# Reading a minibinder interface, one side chain at a time

The target is a bacterial protein containing a polymerase beta nucleotidyltransferase domain: MQRLLTENIDRIRALCISYNVKSLFAFGSVCTDRFNEESDVDLLISFNPMEYGEYADTYFELAEKFENLLHRPVDLVTDKSLSNPYFIESINQTKTLIYGA

The starting design is a minibinder of 93 residues: NINKLTQDTVQGMLSSLKDNKEYLKYRIRKGPTKELKSLLLAAEKIEAYALAYKNKTKFTEFEIKAVKRIAFMAQELVGDNVIKLIKEELENQ

Predicted complex (target, then binder):
């Protein structure tokens, strides 16, 4: 797991608590030696239950807060969006737990 | 061209949100429920985020990701649920 994430891990976890996050994983290049100055930060997120409007606001606000904290574009993927078995397999090869269970 | 692709995404999701909002308003007129009203509110919120990009021709890497997130929510939260509601309506006719 890249130093970008480990140096900010306490702040990342605090945001997860504040935004009703059930679990957060990093995946993709940020979990490998291929991460560089042009790489996005790929995150897989699951939320505890909430109303549709609250969910939308939470998702957008949290993504922005992660980008502000990390100074990198963030690709915030939800577990609900995972339907492509090849994409799921790719995520599972590199994913690393950051928060939750 | 990533700027062109991003512009197309913005226009496509605004069009989709407009259609989905019209369907939700129709359903609410037929029989309001908490779920329908909550979903319309979410569609309105997502549309407001999308409108910030309506006339942009150039996008930063952060804006490209922001547009992708908004389009994702427009489909996952609104579009997919509207399809489910349409299917339920057709099954009851």
């Amino acid at each position: 797991m890249q130093r970008l994430l480990t140096e900010n891990i306490d702040r990342i976890r605090a945001l997860c608590i504040s935004y009703n996050v059930k679990s957060l994983f990093a995946f993709g290049s940020v979990c490998t030696d291929r991460f560089n100055e042009e790489s996005d930060v790929d995150l897989l997120i699951s939320f505890n239950p909430m109303e549709y409007g609250e969910y939308a606001d939470t998702y957008f606000e949290l993504a922005e807060k992660f980008e502000n904290l990390l100074h990198r574009p963030v690709d915030l993927v939800t577990d609900k969006s995972l339907s492509n078995p090849y994409f799921i397999e790719s995520i599972n090869q590199t994913k690393t737990l950051i928060y939750g269970a | 061209n990533i700027n062109k692709l991003t512009q197309d995404t913005v226009q496509g999701m605004l069009s989709s949100l407009k259609d989905n909002k019209e369907y939700l308003k129709y359903r609410i007129r037929k029989g309001p429920t908490k779920e329908l009203k909550s979903l319309l509110l979410a569609a309105e919120k997502i549309e407001a985020y999308a409108l910030a990009y309506k006339n942009k021709t150039k996008f930063t890497e952060f804006e490209i990701k922001a547009v992708k997130r908004i389009a994702f929510m427009a489909q996952e939260l609104v579009g997919d649920n509207v399809i489910k509601l349409i299917k339920e309506e057709l099954e009851n006719q």

The target's site has a helical face bearing the aromatic residues Tyr52, Tyr55, Tyr59 and Phe60, along with the acidic Asp57 and Glu67. Beside it lie a strand running from Val74 to Thr78 and an acidic loop from Glu37 to Asp40. The binder meets this surface with its second and third helices.

Every structure here is computed, and every verdict on binding comes from a predicted score for the interface, not from measurement. Each mutant is made from, and compared with, the best design so far, called the reference.

## Arg69 to Tyr

Binder Arg69, in helix 3, touches the target's Tyr59, Phe60 and Ala63, forms a salt bridge with its Glu67 and hydrogen-bonds to its Val74 backbone. What happens with tyrosine here?

The result is a large predicted loss. The mutant cannot be placed reliably on the target, so its contacts are unknown. A rigid, neutral ring probably cannot reproduce arginine's combination of reach, shape and charge.

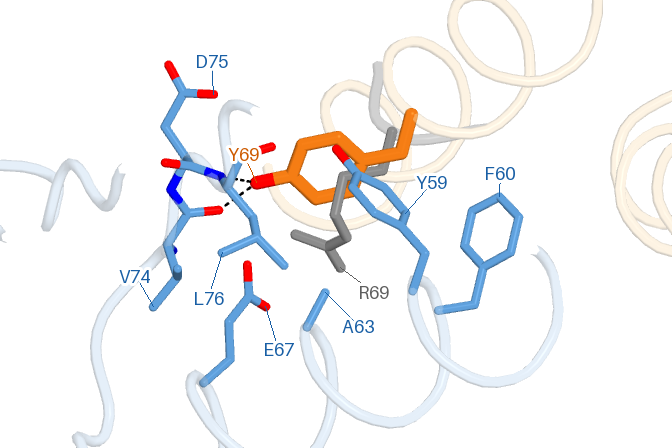
Binder Arg69 to Tyr, with the old side chain gray, the new one orange, and target residues including Tyr59, Glu67 and Val74 blue. Dashes in these pictures mark polar contacts in a single prediction; some don't hold up in repeat predictions, and the text doesn't count them.

## Ala42 to Leu

In helix 2, binder Ala42 rests against target Tyr52. How does the larger leucine fare in its place?

This mutant is expected to be a far weaker binder. Leucine still meets Tyr52, but binder Glu35 loses its hydrogen bond to that tyrosine, and binder Ile46 parts from target Ala56 and Phe60. The extra bulk probably props the helix away from the surface.

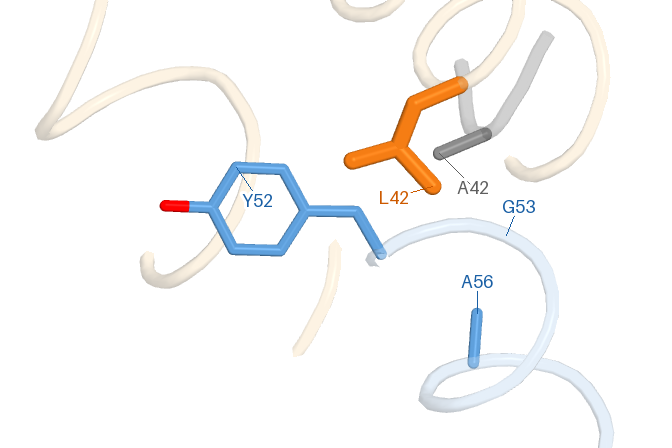
Binder Ala42 to Leu beside target Tyr52, Gly53 and Ala56.

## Met73 to Ala

Binder Met73 reaches from helix 3 into the target's Tyr55, Tyr59 and Phe60. What follows from shortening it to alanine?

The mutation is predicted to be harmful. Alanine reaches only Phe60, while binder Phe72 loses touch with target Thr78 and binder Glu76 with target Lys80. Methionine's flexible, nonpolar chain seems to fill a space among the rings that a methyl group leaves empty.

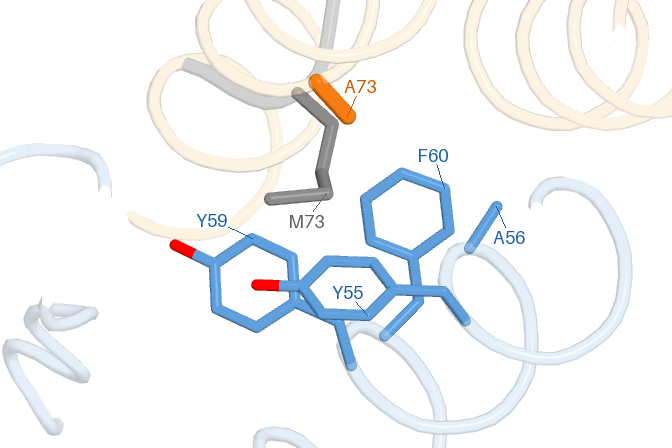
Binder Met73 to Ala among target Tyr55, Ala56, Tyr59 and Phe60.

## Arg69 to Lys

Binder Arg69 links the target's aromatic face to its Glu67 and Val74. What if it becomes lysine, which is also positive?

Lysine is expected to reduce affinity sharply. It keeps the salt bridge, the backbone hydrogen bond and the contact with target Ala63, but leaves target Tyr59 and Phe60. The binder's Ile46, Tyr49 and Phe62 also lose their respective links to the target's Phe60, Asp57 and Arg72. Charge alone appears insufficient: arginine's broad, flat guanidinium group may help seat the whole interface.

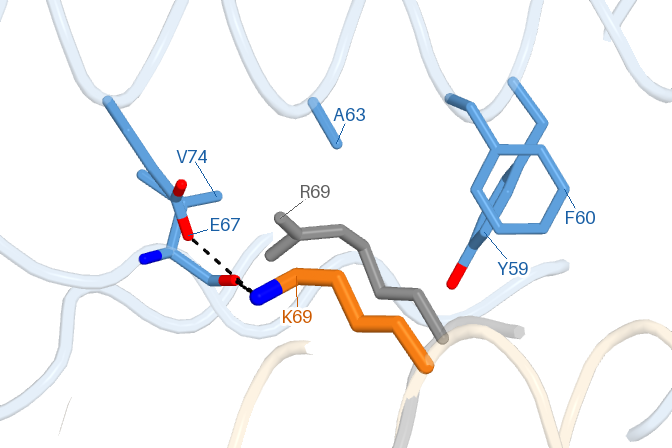
Binder Arg69 to Lys with target Tyr59, Phe60, Ala63, Glu67 and Val74.

## Lys37 to Asp

Binder Lys37, in helix 2, makes no lasting contact with the target. Does reversing its charge with aspartate matter?

The mutation is predicted to be harmless, but brings no advantage and is not kept. Aspartate finds no steady partner either, presumably because this position lies away from the interface.

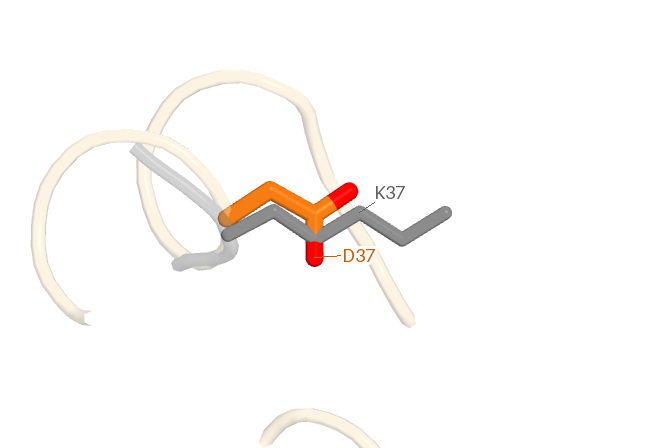
Binder Lys37 to Asp, with no target residue near enough to draw.

## Arg69 to Trp

Tryptophan offers a flat surface and a hydrogen-bond donor. How does it do in place of binder Arg69, between the target's aromatic face, Glu67 and Val74?

It is far inferior by the score, and no dependable arrangement of the complex emerges. Taken with tyrosine and lysine, this suggests that the position needs flatness and positive charge together, at the end of a slender chain. The starting design remains the reference.

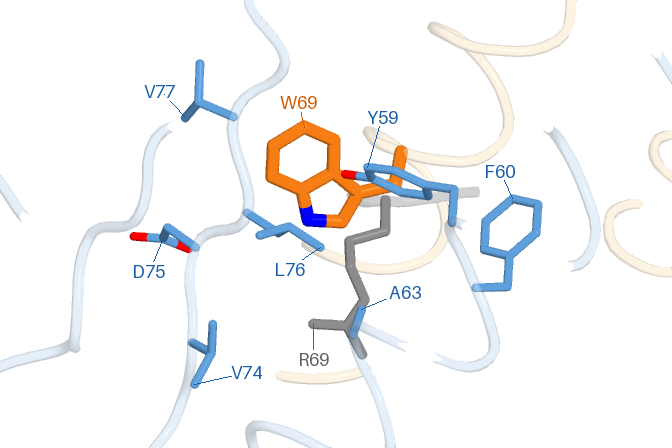
Binder Arg69 to Trp near target Tyr59, Phe60, Ala63 and Val74.

## Phe72 to Arg

Binder Phe72, in helix 3, lies against target Tyr59, Thr78 and Ser81. What comes of exchanging its ring for arginine?

The exchange brings a predicted gain, and this mutant becomes the reference. The arginine forms a salt bridge with target Asp75, touches target Val77, and hydrogen-bonds to the target's Tyr59, Ser81 and Leu76 backbone. Binder Lys68 now pairs with Asp75 too, and binder Lys65 reaches target Val74, although binder Arg69 leaves target Phe60. The likely explanation is that this patch offers polar partners that phenylalanine cannot use.

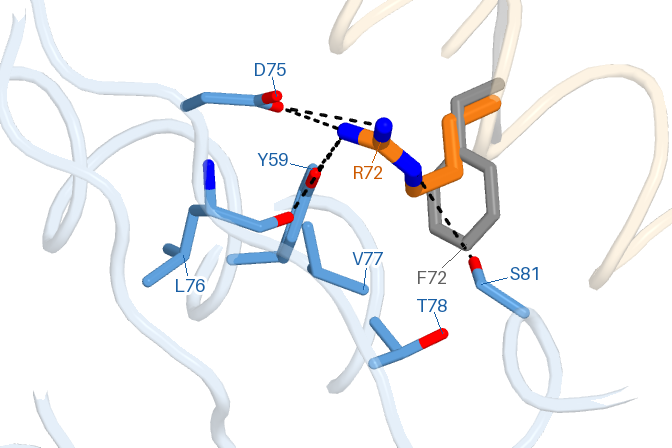
Binder Phe72 to Arg with target Tyr59, Asp75, Leu76 and Ser81.

## Glu61 to Arg

Binder Glu61, in helix 3, only grazes target Pro73. What does a switch to arginine do?

It is expected to enhance affinity, and it joins binder Arg72 in the reference. Arg61 lies along the target's Glu38 and Pro73, hydrogen-bonds to the Glu38 backbone and forms a salt bridge with target Asp40. Farther off, binder Glu76 gains a hydrogen bond to target Tyr55. The benefit could come from these contacts, or simply from removing a negative charge beside an acidic loop.

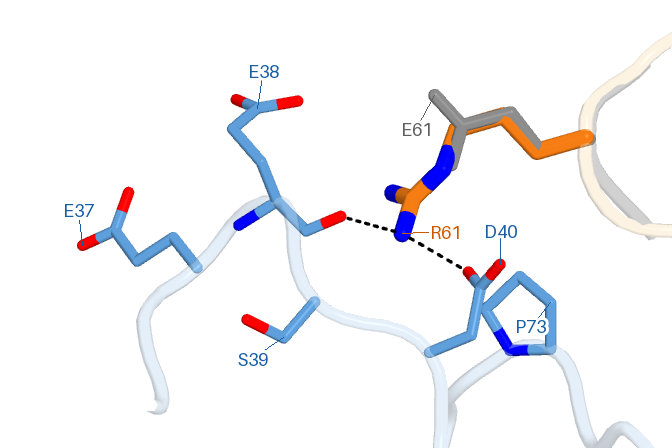
Binder Glu61 to Arg beside target Glu38, Asp40 and Pro73.

## Ile70 to Val

Binder Ile70, in helix 3, leans on target Phe60. Does valine, one carbon smaller, make a difference?

Predicted affinity is essentially unchanged, and isoleucine stays. Valine still reaches Phe60, so the missing carbon seems to contribute little.

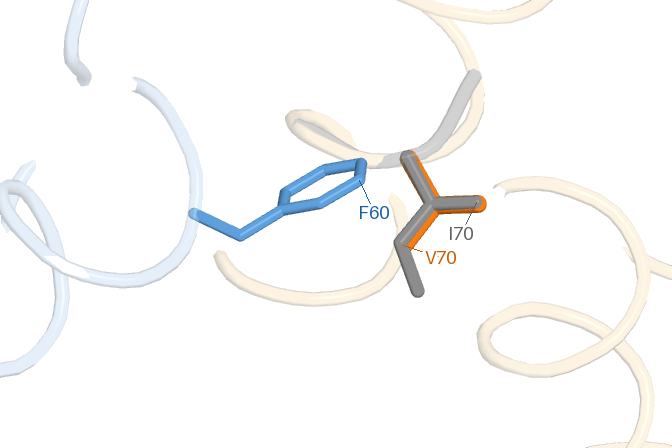
Binder Ile70 to Val next to target Phe60.

## Leu77 to Pro

Farther along helix 3, binder Leu77 touches target Tyr52, Tyr55 and Ala56. How does the design respond to proline?

The two versions are level by the score, so leucine is retained. Proline keeps both tyrosines but not Ala56. Binder Glu76 loses its hold on target Thr78, while binder Ser38 gains a hydrogen bond to the target's Tyr52 backbone. These shifts may offset each other, though the contacts do not explain why a residue that usually disrupts helices is tolerated.

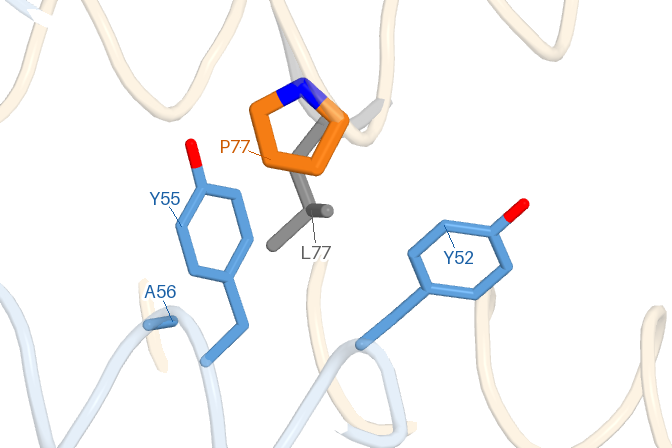
Binder Leu77 to Pro with target Tyr52, Tyr55 and Ala56.

## Lys65 to Met

Binder Lys65, in helix 3, stretches across target Pro73, Val74 and Asp75 and forms a salt bridge with target Asp40. What happens with methionine, similar in length but uncharged?

The mutation is predicted to be helpful and is carried forward. Methionine touches the same residues without the salt bridge. Elsewhere, binder Ser38 gains a hydrogen bond to the target's Tyr52 backbone, and some packing against target Ser81 and Tyr55 disappears. Perhaps this spot is sheltered enough that stripping water from lysine's charge costs more than the salt bridge returns.

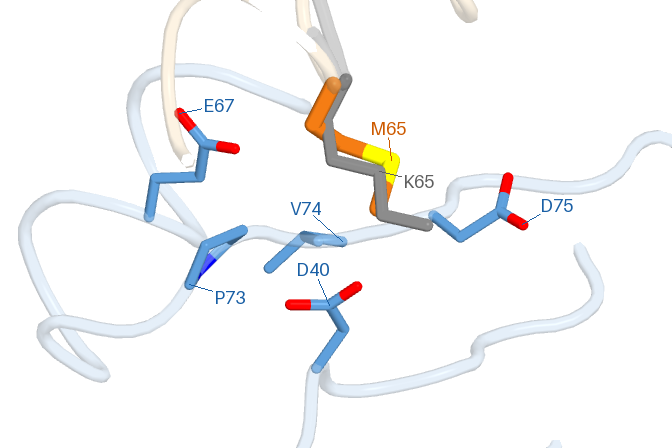
Binder Lys65 to Met with target Asp40, Pro73, Val74 and Asp75.

## Glu76 to Asp

Binder Glu76, in helix 3, hydrogen-bonds to target Thr78 and touches target Lys80. What does the shorter aspartate change?

There is neither a predicted gain nor a loss, and glutamate stays. Aspartate remains against Lys80 and hydrogen-bonds to target Ser81 instead. One hydroxyl partner apparently serves about as well as the other.

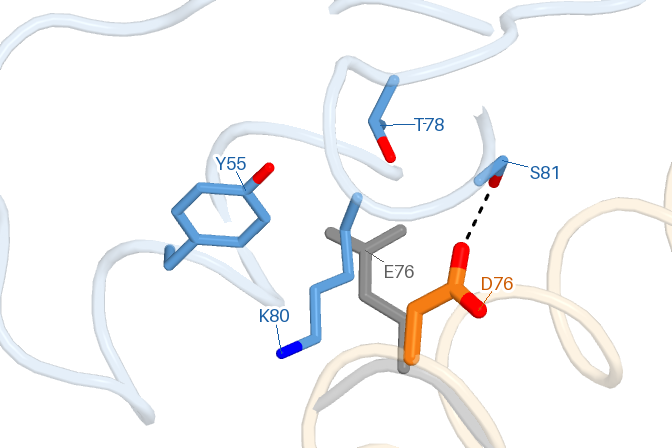
Binder Glu76 to Asp near target Thr78, Lys80 and Ser81.

## Arg61 to Ile

Binder Arg61 engages the target's Glu38, Asp40 and Pro73. What if nonpolar isoleucine takes over?

The mutant is expected to bind about as well, and the reference keeps arginine. Isoleucine touches only Pro73, while binder Tyr49 regains a hydrogen bond to target Asp57. Arginine's bonds to the loop thus look dispensable, suggesting that the earlier gain owes much to the departure of glutamate.

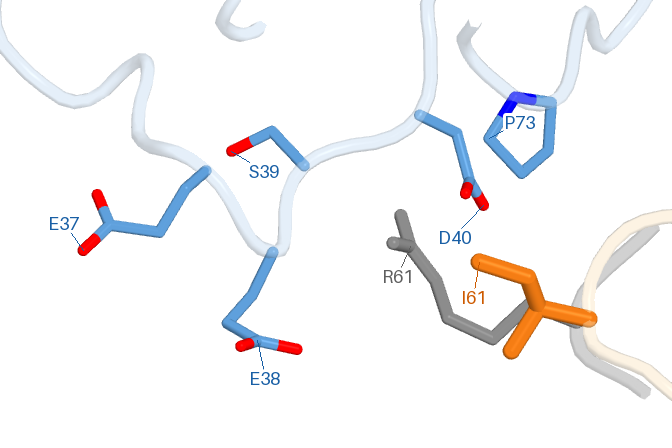
Binder Arg61 to Ile beside target Glu38, Asp40 and Pro73.

## Tyr49 to Ile

In the reference, binder Tyr49 of helix 2 sits against target Phe60. How does isoleucine compare?

It is comparable by the score and is not adopted. Isoleucine also meets Phe60, so a nonpolar surface seems sufficient here, with or without a ring.

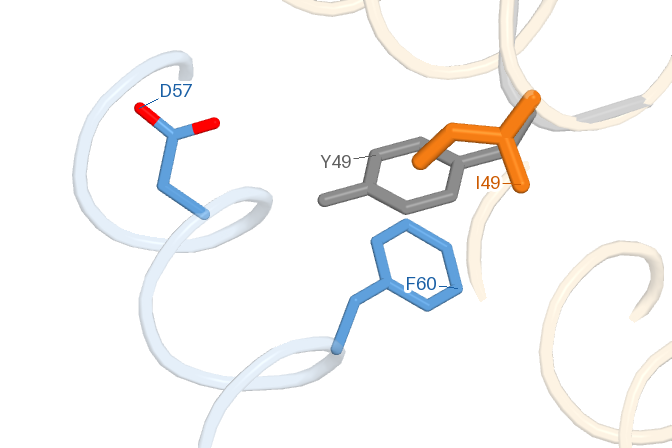
Binder Tyr49 to Ile with target Asp57 and Phe60.

## Ile46 to Pro

A turn earlier in helix 2, binder Ile46 also touches target Phe60. What does proline do at this position?

Proline is predicted to be very harmful, and the binder's placement on the target becomes uncertain. Lacking the backbone hydrogen that helical bonding requires, proline may distort a stretch that presents several residues to the aromatic face.

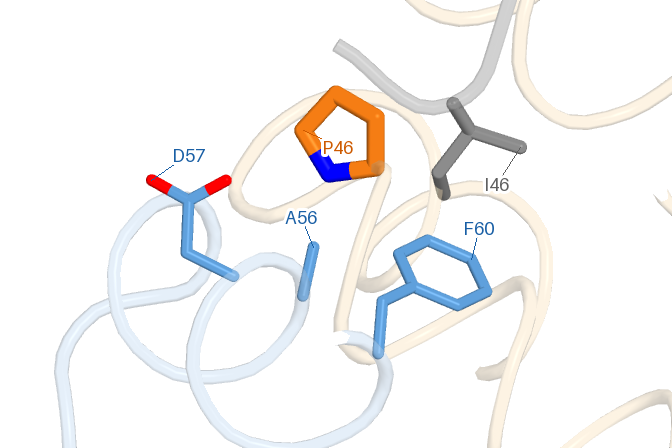
Binder Ile46 to Pro, with the mutant laid onto the reference's pose, near target Ala56, Asp57 and Phe60.

## Phe62 to Pro

Binder Phe62, early in helix 3, nestles among the target's Glu67, His71, Arg72 and Pro73. How does a proline fare here?

This mutant is expected to be a weaker binder and is set aside. Proline merely brushes Pro73, and neighbouring binder Arg61 lets go of target Glu38. Losing the ring's broad surface is the likely cause, although a changed backbone may contribute.

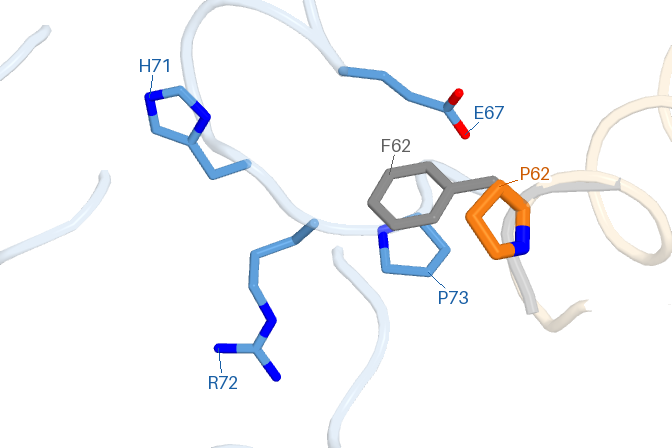
Binder Phe62 to Pro among target Glu67, His71, Arg72 and Pro73.

## Arg61 to Lys

What happens when binder Arg61, with its links to target Glu38, Asp40 and Pro73, becomes lysine?

The mutation is predicted to be neutral, so arginine remains. Like isoleucine, lysine touches only Pro73. The similar showing of all three supports the inference that avoiding a negative charge matters more here than any particular bond.

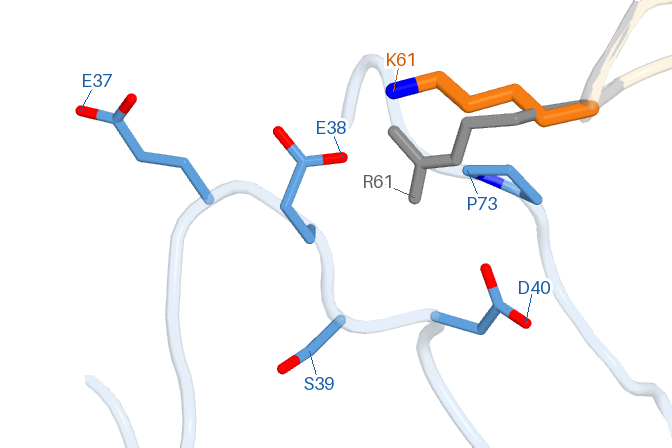
Binder Arg61 to Lys beside target Glu38, Asp40 and Pro73.

## The design with Phe72 to Arg, Glu61 to Arg and Lys65 to Met

The best design of the series carries these three mutations, all in helix 3, and is expected to be a far stronger binder than the starting design.

Its sequence is: NINKLTQDTVQGMLSSLKDNKEYLKYRIRKGPTKELKSLLLAAEKIEAYALAYKNKTKFTRFEIMAVKRIARMAQELVGDNVIKLIKEELENQ

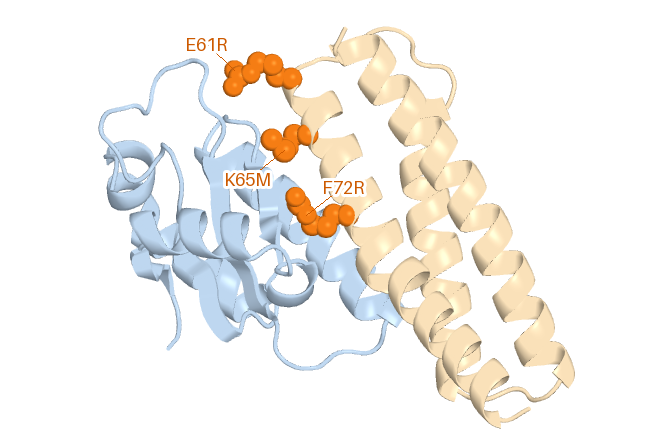
The whole final complex, with the target pale blue, the binder pale orange and the side chains that differ from the start as orange spheres.

## What does this target want from a binder?

The predictions favor arginine at binder positions 69 and 72, where it can pair with the target's Glu67 and Asp75, respectively, and hydrogen-bond to the strand backbone. Position 69 looks especially strict, since lysine, tyrosine and tryptophan all bring large predicted losses.

Around these arginines, the predictions favor nonpolar side chains of the appropriate size. On the binder, these are Met73 among the target's aromatic rings, Met65 along its strand, Phe62 beside its Pro73, and the small Ala42 against its Tyr52. Binder position 61, next to the acidic loop, accepts arginine, lysine or isoleucine. There is also latitude at binder positions 37, 49, 70, 76 and 77, though only one alternative is tested at each.

The predictions argue against an acid at binder position 61, added bulk at 42, a much shorter side chain at 73, and proline at 46 or 62. They also favor choosing charges by location: arginine suits position 72, while position 65 does better with methionine than with a salt-bridged lysine.